User: The target is a segment of a leucine-rich repeat-containing N-terminal plant-type domain-containing protein from flowering plants (Mesangiospermae), and the binder is a 67-residue minibinder.

Target sequence: MTMRGAKAALCFMAFLWSWTYGNGLLSPKGVNFEVQALMDIKESLVDPHGVLDNWDDDSVDPCSWTMVTCSPESLVIGLGTPSQSLSGTLSPSIGNLTNLQIVLLQNNNITGAIPRDIERLSKLHTLDISNNFFTGEFPPLLAT

Starting binder: MPNPIIKNDFYFVVREVDGERRLTAYRRGEEVFDIDVSDMSDEEILALIKEHRRNYLANPEDYQPLQ

Backbone model:
């Protein structure tokens, strides 16, 4: 790839970009945006029972993952299953799951603050965080 | 970064306050009701939320924020 190497690389990159982004599911890093957000959540949690073990960053979408519920359009709309002895902290990347409607994390051992990023979840209608070890003030869900 | 606010018109939060589990319903960010659900199972709480959401869709006037 001589002086044509940059042009060939750009054409190859444009082809890959068109193919990957034409599906509407891939981030600039080559992974589904929701997959990436959920993997960030997995990394912040401590999972002694292995309930997140099938969460894998090679997946096209997370819709078969334990604790994940998707819409018919394969968008993440539900997260969590209660009473799994999860500890660690809740990642701010939850705010990148913009289609979430239901978050159920009750009866675990999760610590730290509830990320203010949860306020970006404009479709959220049910949030259960009871019976954990969250600290600090509950973030206001109130506008302005 | 966009304005990070929840824009759902009617939503529910369950949290622990002073050893009690509380279910709080909000409409446009204002509290509509807040009840003690400590004696309810998780399944019962979700069923109650579903019932209130259904009733809200049918009769939103029944769910006015407290003044």
């Amino acid at each position: 790839m001589t002086m044509r190497g940059a042009k060939a690389a750009l054409c190859f990159m444009a082809f890959l970009w068109s193919w990957t982004y034409g599906n509407g599911l891939l981030s600039p890093k080559g992974v589904n945006f929701e997959v990436q957000a959920l993997m960030d959540i997995k990394e912040s949690l401590v999972d002694p029972h292995g309930v997140l073990d099938n969460w894998d960053d090679d997946s096209v979408d997370p819709c078969s993952w334990t604790m994940v519920t998707c819409s018919p359009e394969s968008l993440v709309i539900g997260l969590g299953t209660p009473s799994q002895s999860l500890s660690g902290t809740l990642s701010p990347s939850i705010g990148n799951l913009t289609n979430l409607q239901i978050v159920l994390l009750q009866n675990n051992n999760i610590t730290g603050a509830i990320p203010r990023d949860i306020e970006r979840l404009s479709k959220l209608h049910t949030l259960d965080i009871s019976n954990n070890f969250f600290t600090g003030e509950f973030p206001p869900l109130l506008a302005t | 970064m966009p304005n990070p606010i929840i824009k759902n018109d009617f939503y529910f939060v369950v949290r622990e306050v002073d050893g009690e589990r509380r279910l709080t319903a909000y409409r446009r960010g204002e509290e509509v009701f807040d009840i003690d659900v400590s004696d309810m199972s998780d399944e019962e709480i979700l069923a109650l939320i579903k019932e209130h959401r259904r009733n809200y869709l049918a009769n939103p006037e029944d769910y006015q924020p407290l003044q």

What site does the binder use?

Reply: It lies along the target's His125 to Ile129, a stretch that includes a short strand. Binder Phe12 and Val14, in the first strand, pair with it through backbone hydrogen bonds. Binder Arg21 forms a salt bridge with target Asp128, and binder Arg53 hydrogen-bonds to target His125. All structures and outcomes here come from a structure prediction model, so real binding may differ.

User: Call the best design so far the reference. How does F12M+I49M compare with the starting binder?

Reply: This variant is predicted to be strongly deleterious. In the reference, binder Phe12 pairs with the backbone of target His125 and Leu127, while Ile49, in the first helix, just grazes target Thr126. The variant cannot be placed reliably on the target, and neither mutation can be blamed separately.

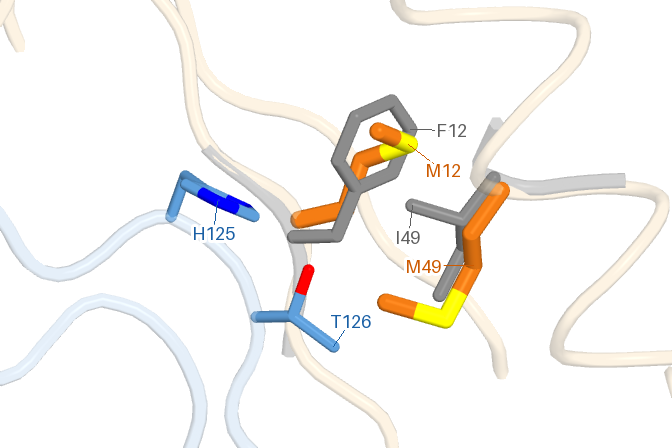
F12M+I49M is overlaid on the reference pose near target His125 and Thr126, with old side chains gray, new ones orange and target residues blue. In every panel, a dashed line is a polar contact in that particular model; only those that persist from model to model count as bonds in the text.

User: What about Y11F+F12L?

Reply: The pair is predicted to be beneficial and becomes the reference. Binder Tyr11, in the first strand, touches target His125 and Leu141 and hydrogen-bonds to the latter's backbone. Phe11 lacks the hydroxyl and nestles among target Leu124, His125, Leu127 and Leu142, a largely nonpolar patch that plausibly suits a plain ring. Binder Leu12 keeps the backbone pairing.

Elsewhere, binder Tyr26 and Ile49 settle against target Ala143 and Thr126 respectively, while binder Asp42 loses target Gln106. The gain belongs to the two mutations jointly.

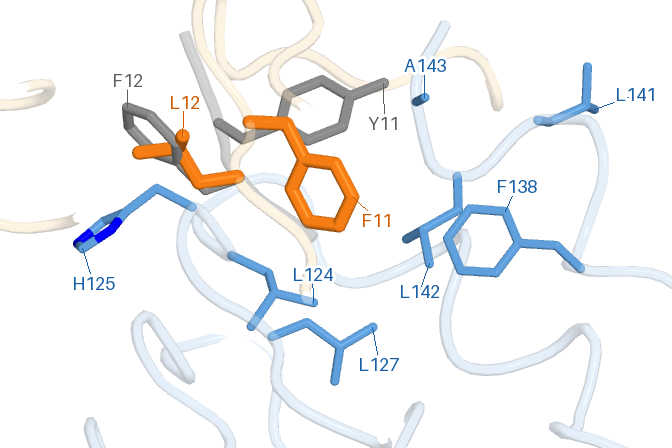
Y11F+F12L is shown with target Leu124, His125, Leu127, Leu141 and Leu142.

User: How does Y26M fare?

Reply: It is predicted to be deleterious. Tyr26, in the binder's second strand, rests against target Ala143, whereas methionine finds no lasting contact. Binder Asn8 gains a hydrogen bond to the backbone of target Leu124, and binder Phe11 reaches target Phe138, but these apparently do not replace the ring's broad, rigid surface.

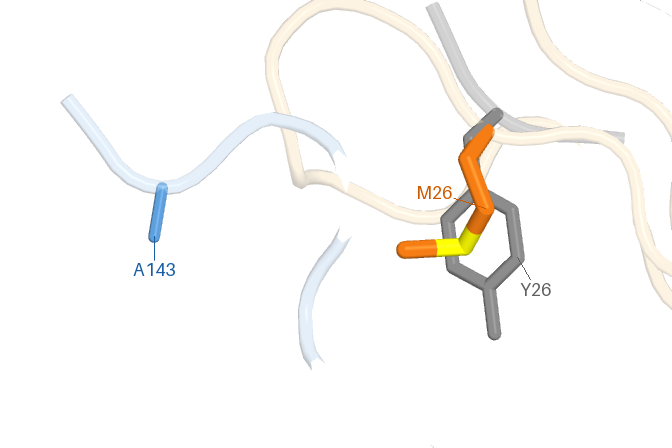
Y26M is shown beside target Ala143.

User: And R53T, in the first helix?

Reply: A strongly deleterious effect is predicted. Binder Arg53 lies against target His125 and hydrogen-bonds to it, and with threonine no dependable binding arrangement emerges. Threonine is probably too short to reach, and it is also less suited to a helix.

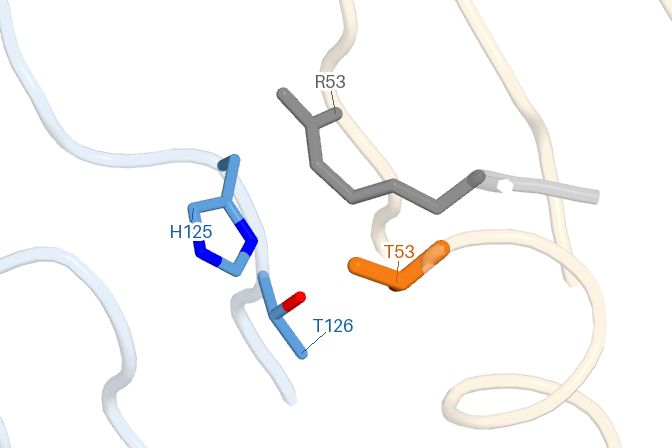
R53T is shown with target His125 and Thr126.

User: What does L12G do?

Reply: It is predicted to be strongly deleterious. Binder Leu12 pairs with target His125 and Leu127 through its backbone, which glycine could do in principle, yet the binder's placement becomes uncertain. Glycine's flexibility may destabilize the strand that presents those bonds.

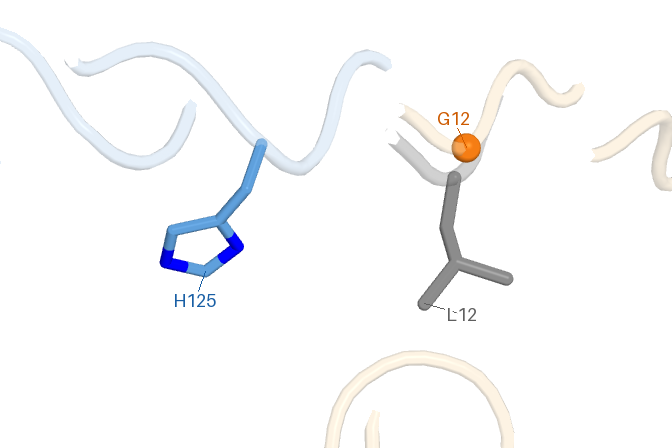
L12G is shown beside target His125.

User: What happens with the charge reversal R15E?

Reply: The reversal is predicted to be deleterious. Arg15, in the binder's first strand, contacts target Ile129 and Phe138, while glutamate keeps only Ile129. Binder Phe11 also loses target Leu142, and binder Tyr26 loses target Ala143. Since no salt bridge to the target is lost, arginine's length may matter as much as its charge.

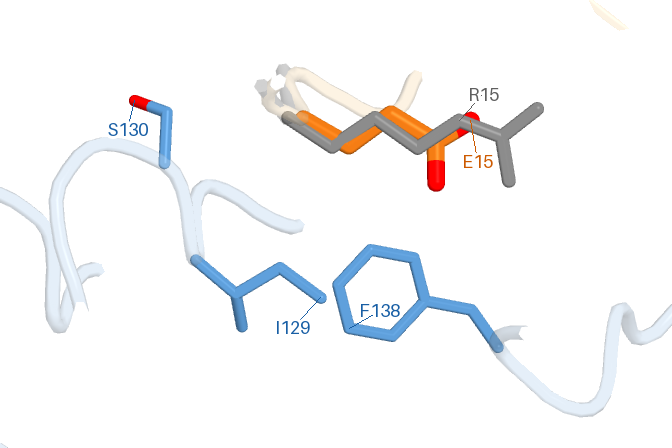
R15E is shown with target Ile129, Ser130 and Phe138.

User: How about L12I+G29A?

Reply: Together they are predicted to be deleterious. Binder Ile12 preserves the backbone pairing. In a binder loop, Gly29 skims target Ala143 and Thr144, and alanine adds a faint contact with target Leu142. Binder Tyr26 loses target Ala143, which may contribute, though the effects of the two mutations cannot be separated.

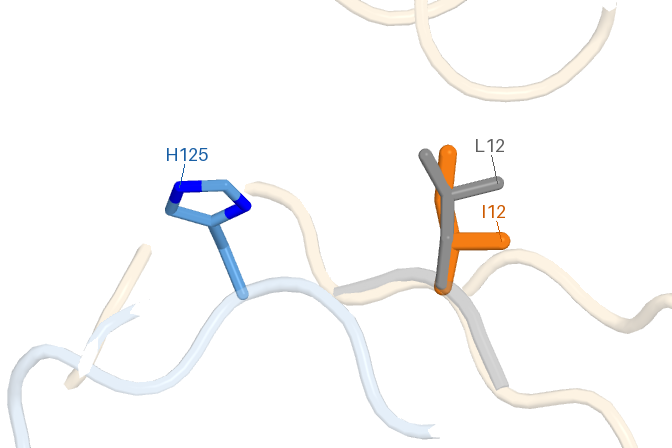
L12I is shown near target His125, with the old binder overlaid on the new pose.

User: And R21Q+I49Y?

Reply: This variant is predicted to be strongly deleterious. In the reference, Arg21 in the binder's second strand engages target Asp128 and Ser130, and binder Ile49 leans on target Thr126. The variant has no trustworthy placement. Losing the charge, crowding the helix face with a ring, or both could be responsible.

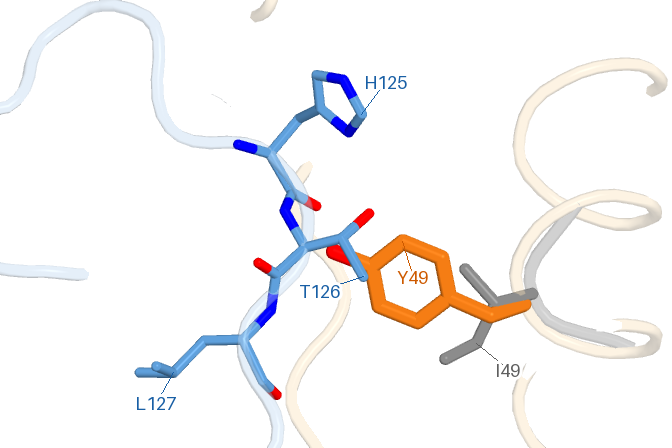
I49Y is overlaid on the reference pose near target His125, Thr126 and Leu127.

User: What is the result of V14I?

Reply: The mutation is predicted to be deleterious. Binder Val14 makes backbone hydrogen bonds with target Leu127, Ile129 and Ser130 and sits against target Asp128. Isoleucine loses the Ser130 bond, although binder Glu16 gains one to the backbone of target Asn131. The extra bulk may nudge the paired strands out of their best alignment.

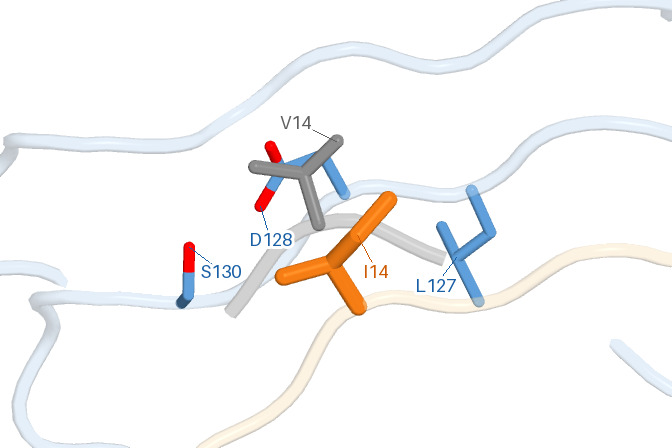
V14I is shown with target Leu127, Asp128 and Ser130.

User: How does F11W compare?

Reply: Tryptophan is predicted to be strongly deleterious. Like binder Phe11, it contacts target Leu124, His125 and Leu127, but it trades Leu142 for Phe138 and Pro140. Binder Tyr26 loses target Ala143, while binder Asn8 gains packing with target Ser122. The larger ring seems to fit the patch differently, at the expense of neighboring contacts.

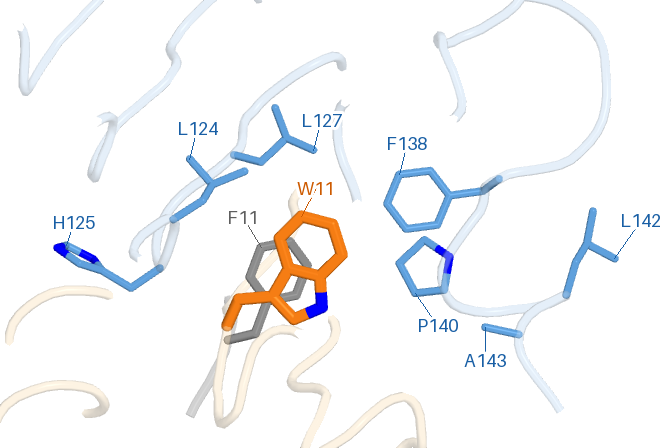
F11W is shown with target Leu124, His125, Leu127, Phe138, Pro140 and Leu142.

User: What about N8G+R53K?

Reply: The combination is predicted to be strongly deleterious. Binder Asn8, in a loop, makes a backbone hydrogen bond with target Ser122, and both it and binder Arg53 touch target His125. After the mutations, the complex is poorly defined. Glycine may loosen the loop, and lysine lacks arginine's flat hydrogen-bonding group, but neither effect is isolated.

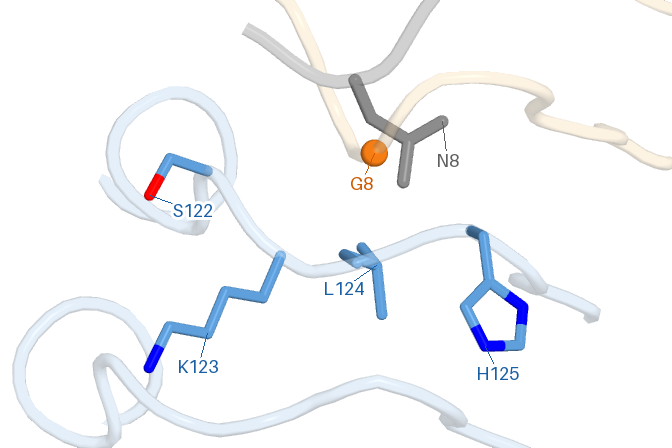
N8G is shown with target Ser122, Lys123, Leu124 and His125.

User: And G29F?

Reply: It is predicted to be strongly deleterious. Binder Gly29 only brushes target Ala143 and Thr144, and phenylalanine leaves the docking unresolved. There may be no room for a ring, or the loop may need a backbone shape that glycine adopts most easily.

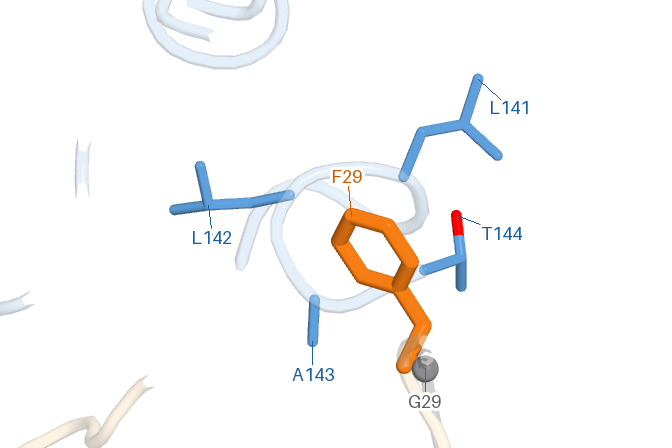
G29F is overlaid on the reference pose near target Leu141, Leu142, Ala143 and Thr144.

User: What does R21Q do alone?

Reply: On its own, it is predicted to be strongly deleterious. Glutamine keeps binder Arg21's hydrogen bond and packing with target Ser130 but loses the salt bridge to target Asp128. That points to the positive charge as the important feature. It could also account for the R21Q+I49Y result, leaving the effect of I49Y unknown.

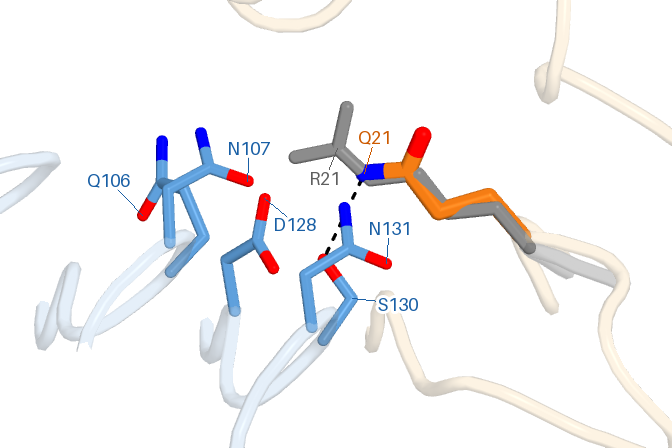
R21Q is shown with target Asp128, Ser130 and Asn131.

User: How does D42E fare?

Reply: A strongly deleterious outcome is predicted. In the reference, Asp42 in the binder's first helix hydrogen-bonds to target Asn107. Glutamate keeps that bond, adds one to target Ser83 and touches target Gln106. These contacts do not explain the result, and they show that a busier interface need not be a better one.

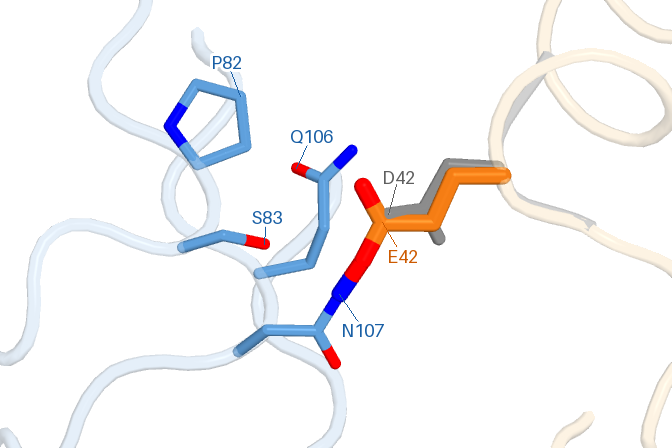
D42E is shown with target Ser83, Gln106 and Asn107.

User: What about E16D?

Reply: E16D is predicted to be beneficial, and it joins Y11F+F12L in the reference. Glu16, in the binder's first strand, rests against target Asn131. Aspartate instead touches target Ser130 and hydrogen-bonds to the backbone of Asn131, while binder Phe11 picks up target Phe138. The shorter side chain may suit this target loop by holding the same charge with less flexibility.

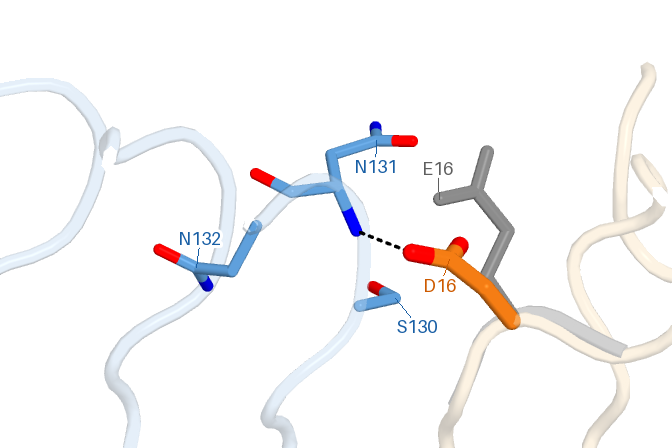
E16D is shown with target Ser130, Asn131 and Asn132.

User: And L12M?

Reply: Methionine is predicted to be beneficial, so this variant becomes the reference. Binder Met12 makes the same backbone bonds with target His125 and Leu127 as leucine, so the contacts leave the gain unexplained. The result casts suspicion on I49M in F12M+I49M, although that variant has a different background.

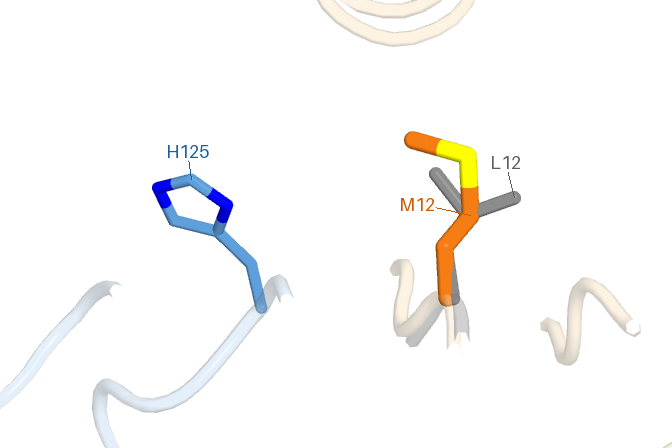
L12M is shown beside target His125.

User: How does F11Y+M12K compare?

Reply: The pair is predicted to be strongly deleterious. Binder Tyr11 touches the same target residues as Phe11, and binder Lys12 keeps the backbone pairing. However, the binder shifts, and its Asn8 loses both the bond to target Ser122 and the contact with target His125. Added polarity along this strand may be unfavorable, but either mutation could be the cause.

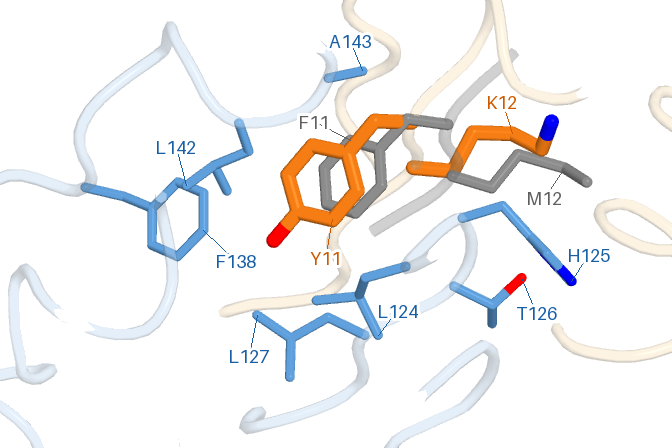
F11Y+M12K is shown with target Leu124, His125, Thr126, Leu127 and Leu142.

User: What does M12Q do?

Reply: It is predicted to be strongly deleterious. Where binder Met12 pairs with target His125 and Leu127, glutamine yields no credible docked arrangement. The two side chains are similar in size, which suggests that nonpolar character matters here even though the hydrogen bonds come from the backbone.

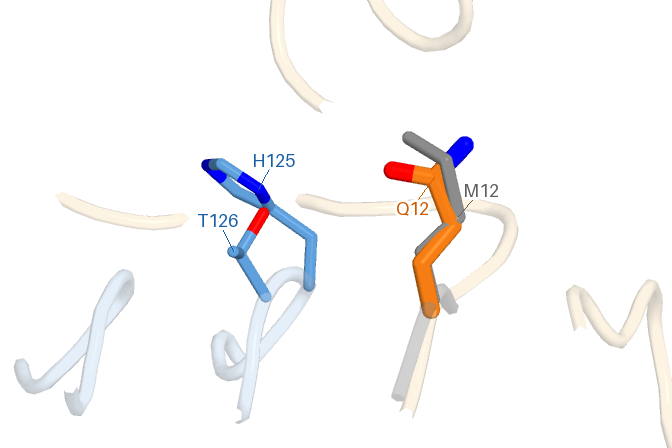
M12Q is overlaid on the reference pose near target His125 and Thr126.

User: Which design is best overall, and what does this target want from a binder?

Reply: The best carries Y11F+F12M+E16D relative to the start. Together these mutations are predicted to be strongly beneficial, and the interface is modelled with confidence.

Final binder: MPNPIIKNDFFMVVRDVDGERRLTAYRRGEEVFDIDVSDMSDEEILALIKEHRRNYLANPEDYQPLQ

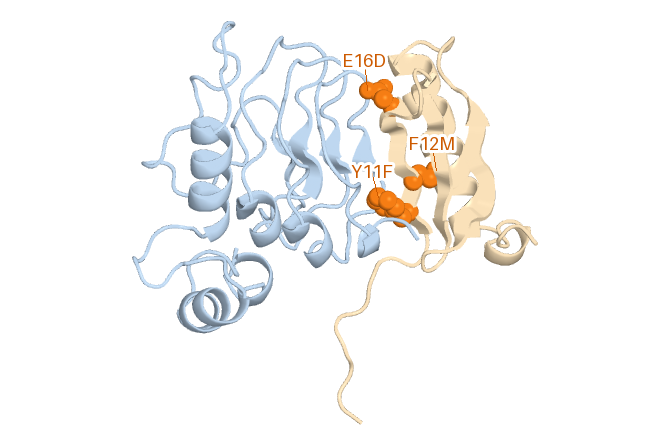
The final complex shows the target in pale blue and the binder in pale orange, with the Y11F+F12M+E16D side chains as orange spheres.

The predictions favor a binder strand that pairs with the target from His125 to Ser130. On that strand, they prefer phenylalanine at position 11 against the target's leucine patch, a nonpolar side chain at 12 with methionine the best tried, compact valine at 14, arginine at 15 reaching target Phe138, and aspartate at 16 beside target Ser130 and Asn131.

Around the strand, they favor binder Arg21 for its salt bridge to target Asp128, Arg53 against target His125, Tyr26 against target Ala143, Asp42 near target Asn107, and glycine at loop position 29. Binder Asn8 and Ile49 also sit in the interface, though both are changed only alongside other mutations.

The changes to avoid in the binder are tryptophan at 11, glycine or a polar side chain at 12, extra bulk at 14 or 29, loss of the charge at 21, and lengthening the acid at 42.